# Mutations in a minibinder against a Tox-REase-9 domain-containing protein

The target is a Tox-REase-9 domain-containing protein from Bacillota.

Target sequence: MSVYAKGGSKSGSKGGRPSGRTFKSQYDIPTNDKGYTKSSLELGKKVHKEYMVDIDNGFTKRKEYVLPSGKRVDFIDFESKTVYELKPHNPNQINKGTKQLAGYLQEIETVFGEGWSTVLDTY

Starting binder sequence: MSKAELEKALKELEQKRFIAINYLKNASEKSERVRRMKEKVKKKLPEIEESIRKVKEELKKLQ

In silico complex, binder last:
Amino acid sequence: MSVYAKGGSKSGSKGGRPSGRTFKSQYDIPTNDKGYTKSSLELGKKVHKEYMVDIDNGFTKRKEYVLPSGKRVDFIDFESKTVYELKPHNPNQINKGTKQLAGYLQEIETVFGEGWSTVLDTY
Amino acid sequence: MSKAELEKALKELEQKRFIAINYLKNASEKSERVRRMKEKVKKKLPEIEESIRKVKEELKKLQ
């Protein structure tokens, strides 16, 4: 299902600004004439449900991981020290995802140690 | 299990233990979502520690 999430880009980045990449959903993703995703609540639920489902192992690689603060990250990989956020491909959502990842990174490095990278996946 | 397989298993279990311990040390008391996760982690930690003990005993037999 989620082809891009397996063996995907190595373009993680340290600090608050993630490396961007494209997540290839199994669903039809409508776009406007500028190529930005015309997302909806229902489409977002479907895409989030498929995201990283084949990689999640229930412990060191987790979907919808609840941080000690109560924040929930879209995916965390303790083995590669990478935290992921999934957003529709449009400027406002990309900005939101970037800010969310910066906040997650601060907490993750306080609790679990330094050396983490962030990835923003867009659909 | 081979020695190499046991050493790999031990490394993975120690990582799981590290994650669990640091989660419990930092878990917020204000979030129901965190409280539920905390209970799951509390239940898993003794299981992880018992698995570590068993793997260490097996490695001892191979020395």

All structures and binding effects described here are computed predictions, not measurements.

## Round 1: Y23L

Binder Tyr23, in helix 1, lies against target Tyr65, Leu67 and Pro68 and hydrogen-bonds to the Val66 backbone. Replacing it with leucine is predicted to be deleterious, so the starting design remains the parent. The binder adopts a different pose, with Leu23 against target Phe59, Thr60 and Phe78 and a backbone hydrogen bond to Arg62. This suggests that the tyrosine helps set the binder's orientation.

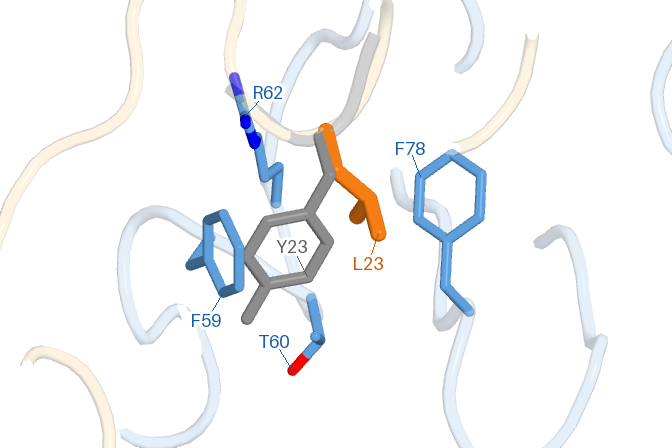
Y23L, with the parent laid onto the new pose, shows the old side chain in gray, the new one in orange and target Phe59, Thr60, Arg62 and Phe78 in blue. Each close-up shows one of several predicted models, with close polar atoms joined by dashes; some don't hold up in repeat predictions, and the text doesn't count them.

## Round 2: M37F

Phenylalanine replaces binder Met37, which touches target Tyr65 from helix 2. The mutation is predicted to be neutral and is not kept. The ring reaches target Arg62 as well as Tyr65, but the added contact brings no evident benefit.

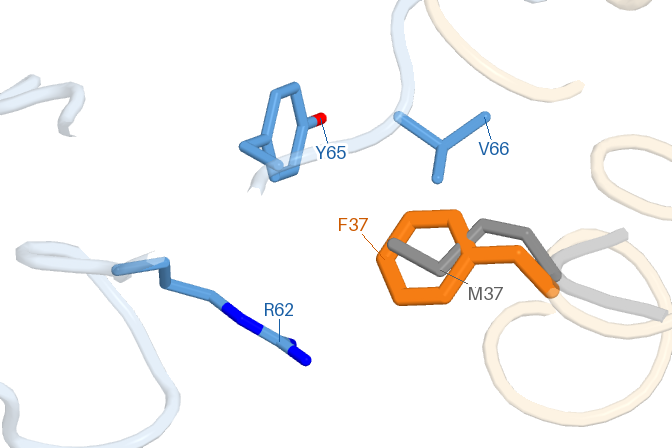
M37F is shown beside target Arg62, Tyr65 and Val66.

## Round 3: K16G, Y23N, R33K and I48V

Binder Tyr23 changes together with Lys16, which touches target Phe59 and Thr60; Arg33, which contacts target Val66 and the Gly70 backbone; and Ile48, which meets target Phe59. Computed binding falls sharply, and the parent stays. No reliable pose emerges. Losing Tyr23 is a plausible cause, and glycine may destabilize helix 1, but the effects cannot be separated.

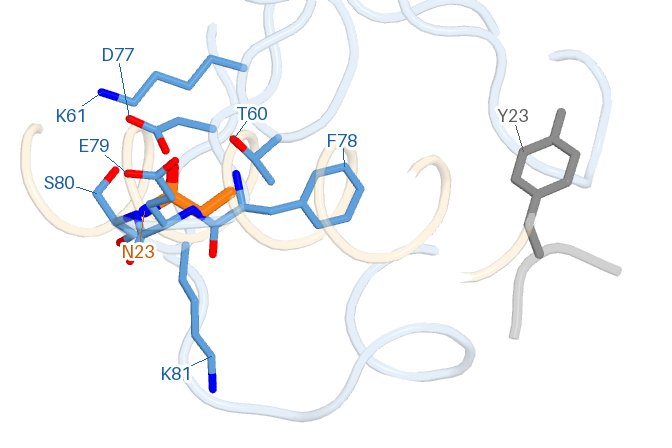
Y23N is overlaid on the parent's pose, with target residues including Thr60, Phe78 and Glu79.

## Round 4: V34W

Binder Val34, which rests on target Pro68 from helix 2, becomes tryptophan. The variant is predicted to bind far more weakly and is discarded. Its placement on the target is uncertain, but the indole may be too large for the space beside the proline.

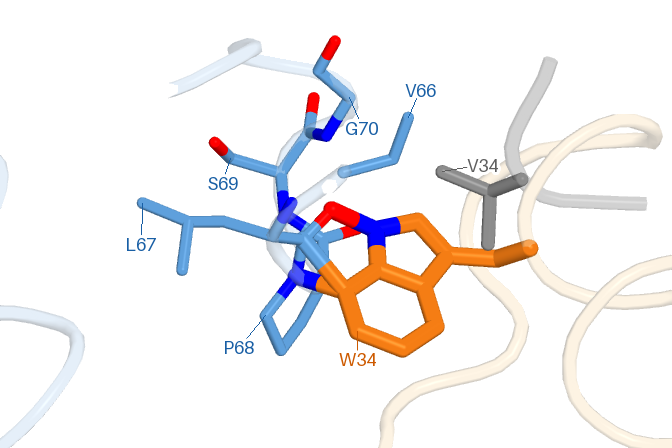
V34W appears with target residues Val66 through Gly70.

## Round 5: R33G

Glycine replaces binder Arg33, a helix 2 residue that touches target Val66, hydrogen-bonds to the Gly70 backbone and sits near the likewise positive Arg72. Computed binding is essentially unchanged, and the parent is retained. Gly33 only grazes target Val66, and binder Ser28 loses contact with target Ser69. Relief of charge repulsion may offset the lost interactions.

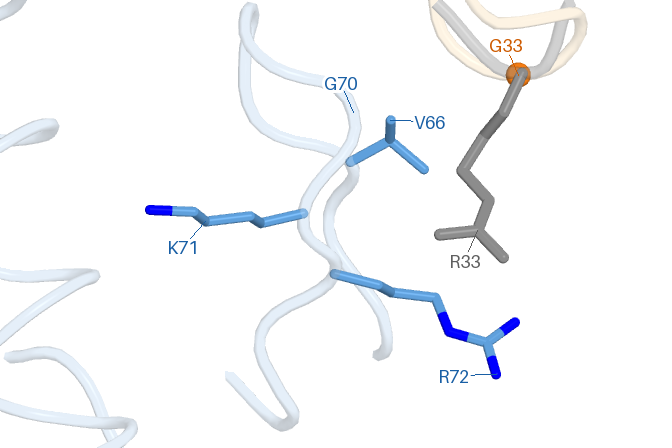
R33G is shown with target Val66, Gly70, Lys71 and Arg72.

## Round 6: S28F

Binder Ser28, in the loop between the helices, shares a backbone-to-backbone hydrogen bond with target Pro68 and touches Ser69. Phenylalanine here gives a large predicted loss and is not adopted. The variant has no dependable pose. A bulky ring may keep the two backbones from approaching closely.

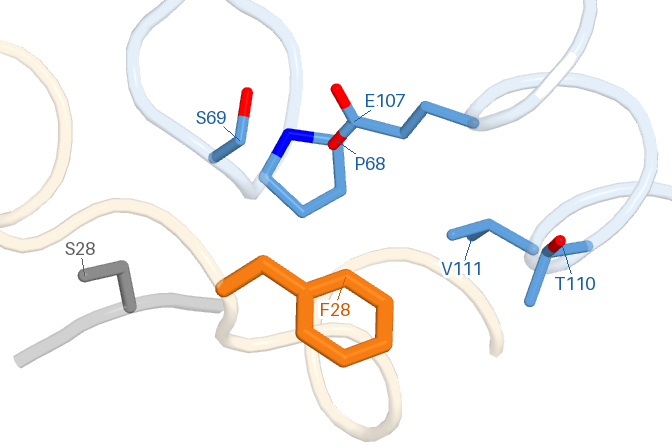
S28F is laid onto the parent's pose near target Pro68, Ser69 and Val111.

## Round 7: V34A

Alanine shortens binder Val34 at its contact with target Pro68. The modelled interaction gets much weaker, so valine stays. Although the new contacts cannot be assigned, the losses with both alanine and tryptophan suggest that this site needs a side chain of intermediate size.

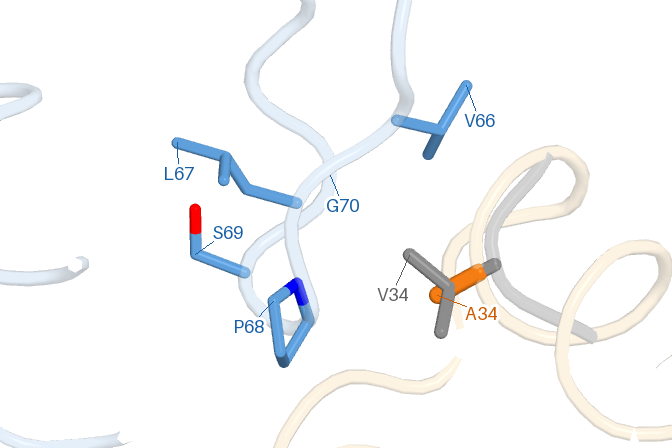
V34A is superimposed on the parent's pose beside target Val66 through Gly70.

## Round 8: Y23F

This mutation removes the hydroxyl of binder Tyr23, the residue that hydrogen-bonds to the target Val66 backbone, and leaves its ring. It is predicted to be strongly deleterious and is dropped. The binder can no longer be placed with confidence, which points to a role for the hydroxyl. The contacts do not explain why leucine, which also lacks it, costs less.

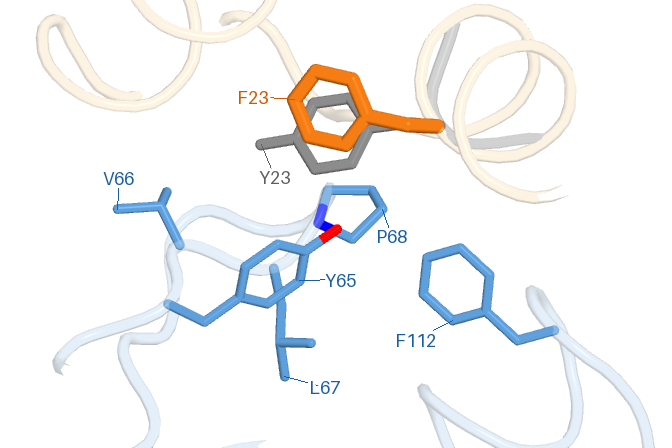
Y23F is overlaid on the parent's pose with target Tyr65 through Pro68 and Phe112.

## Round 9: N22S

Serine replaces binder Asn22, which lies against target Phe112 from helix 1. The variant is predicted to bind more tightly and becomes the parent. Ser22 touches both Val111 and Phe112 of the target. The smaller side chain probably fits this hydrophobic patch more easily than a polar amide does.

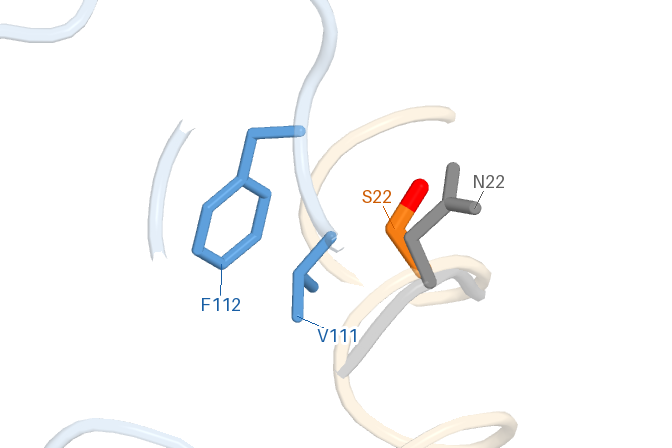
N22S is shown next to target Val111 and Phe112.

## Round 10: K8A

Binder Lys8, a helix 1 residue with no persistent target contact, becomes alanine. The predicted effect is neutral, and the N22S parent stands. Binder Ile19 gains a contact with target Phe59, but Ala8 also stays off the interface, which likely explains the result.

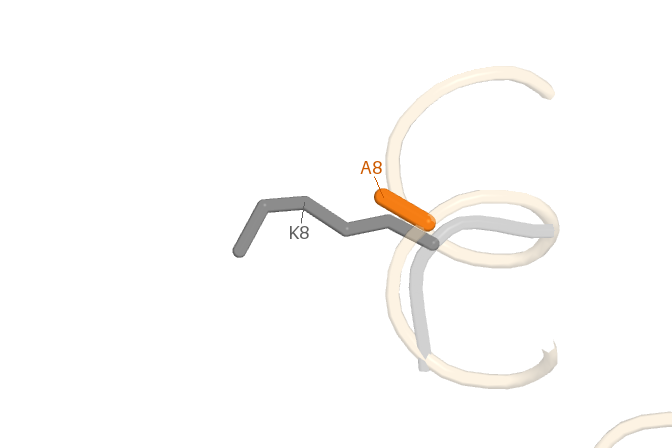
K8A is shown with no target residue close enough to draw.

## Round 11: Q15L, S28N, V34A and M37E

In the parent, binder Gln15 hydrogen-bonds to the target Phe78 backbone, binder Ser28 and Val34 engage target Pro68, and binder Met37 touches target Tyr65. Mutating them together produces a large predicted loss, and the set is rejected. No trustworthy pose remains. V34A, already deleterious alone, could be sufficient, though the other mutations may contribute.

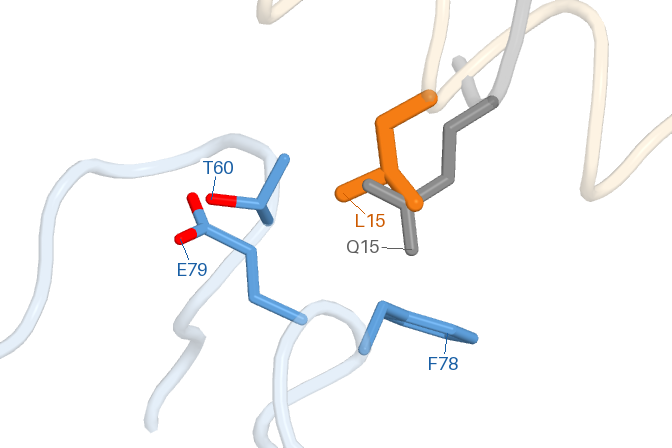
Q15L appears with target Thr60, Phe78 and Glu79.

## Round 12: M37E

Glutamate replaces binder Met37 at its contact with target Tyr65, this time alone. Computed binding drops steeply, and the parent is unchanged. The pose is unresolved. Since methionine and phenylalanine are both tolerated, exchanging nonpolar packing for a charge appears costly in this background.

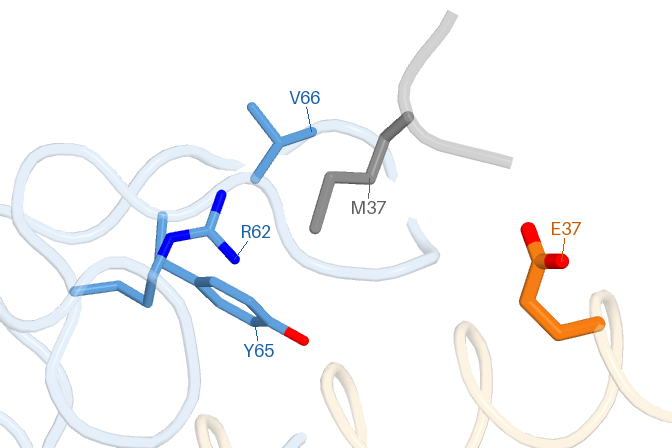
M37E is laid onto the parent's pose beside target Arg62, Tyr65 and Val66.

## Round 13: Y23Q

Binder Tyr23, which in this parent spans target Tyr65 through Pro68 and still hydrogen-bonds to Val66, becomes glutamine. The variant is predicted to bind much more weakly and is set aside. It has no well-defined pose. Together with the leucine and phenylalanine results, this suggests that the site needs both the ring and the hydrogen-bonding group it holds in place.

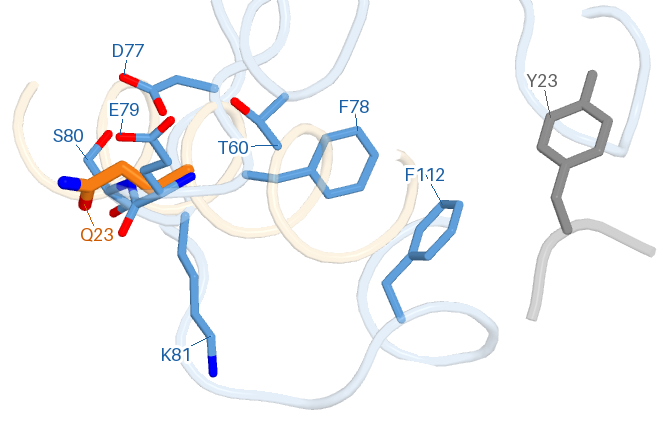
Y23Q is overlaid on the parent's pose, with target residues including Thr60, Phe78 and Phe112.

## Round 14: K16M

Methionine replaces binder Lys16, which contacts target Phe59 and Thr60 from helix 1. The modelled interaction gets stronger, and K16M joins N22S in the parent. Met16 keeps both contacts and adds target Phe78. Binder Leu13 and Ile19 now reach target Phe59 and Phe112, respectively, although binder Glu12 approaches the like-charged target Glu79. A flexible, uncharged side chain probably suits this aromatic surface better than lysine.

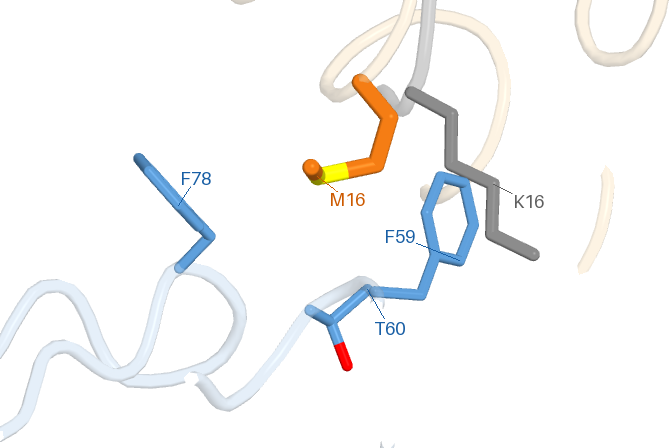
K16M is shown with target Phe59, Thr60 and Phe78.

## Round 15: M16Y

Binder Met16, in contact with target Phe59, Thr60 and Phe78, becomes tyrosine. Computed binding goes down, so methionine is retained. Tyr16 keeps the first two contacts but misses Phe78. Binder Leu13 and Ser22 lose target Phe59 and Phe112, respectively, and binder Glu12 moves away from target Glu79. The rigid ring may shift helix 1 out of its closer fit.

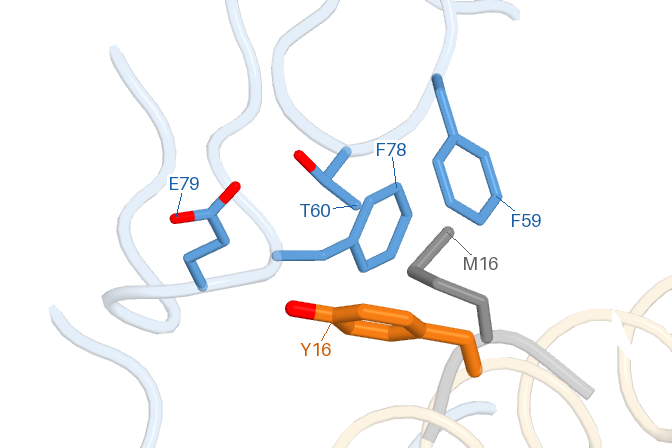
M16Y appears beside target Phe59, Thr60, Phe78 and Glu79.

## Round 16: Q15L, R33G, M37E and V41Y

In the parent, binder Gln15 hydrogen-bonds to the target Phe78 backbone, Arg33 contacts target Val66 and Gly70 near Arg72, and Met37 touches target Tyr65. Binder Val41, in helix 2, has no stable target contact. The combined mutations are predicted to be beneficial and are all kept.

Leu15 lies against target Thr60, Phe78 and Glu79, while Gly33 only brushes target Val66. Glu37 forms a salt bridge with target Arg62 and still touches Tyr65. Tyr41 contacts target Phe59 and Tyr65 and hydrogen-bonds to the latter. Binder Ile19 gains target Phe59 and Thr60, and binder Ala27 gains target Pro68. Meanwhile, binder Leu13 loses target Phe59, and binder Met16 loses target Thr60 and Phe78.

No single mutation can be credited. Alone in earlier parents, R33G is predicted to be neutral and M37E strongly deleterious. One possibility is that Tyr41 restores packing around target Tyr65, making the neighboring glutamate tolerable.

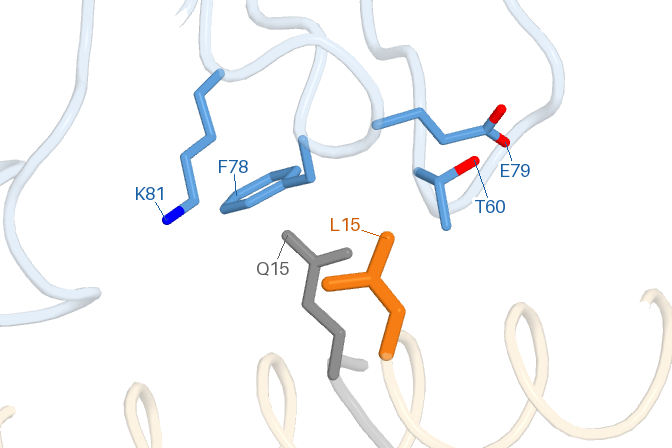
Q15L is shown with target Thr60, Phe78, Glu79 and Lys81.

## Final design: Q15L, K16M, N22S, R33G, M37E and V41Y

The round 16 variant is the best design overall. It has a confidently modelled interface and is predicted to bind far more tightly than the starting binder.

Final binder sequence: MSKAELEKALKELELMRFIAISYLKNASEKSEGVRREKEKYKKKLPEIEESIRKVKEELKKLQ

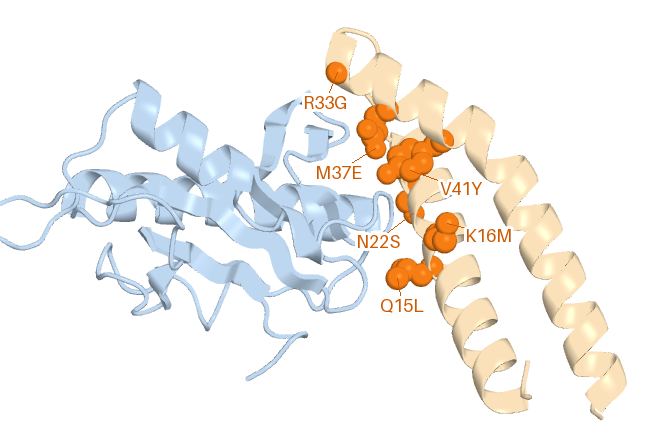
The final complex shows the target in pale blue, the binder in pale orange and the side chains that differ from the start as orange spheres.

## What the predictions favor

The predictions favor a close fit to the target segment from Tyr65 to Pro68. On the binder, this means tyrosine at position 23 for packing and hydrogen bonds to the target backbone, a medium-sized valine at 34 and a small loop residue such as serine at 28.

Around target Phe59, Thr60 and Phe78, they favor mostly nonpolar binder side chains, here Leu15, Met16, Ile19 and Ile48. Target Phe112 is met by binder Phe18 and the small Ser22. Binder Glu37 and Tyr41 add polar interactions with target Arg62 and Tyr65, but are supported only as part of a combination that includes Leu15 and Gly33.

The predictions argue against replacing binder Tyr23, greatly enlarging or shrinking Val34, placing a bulky ring at 16 or 28, and introducing Glu37 on its own.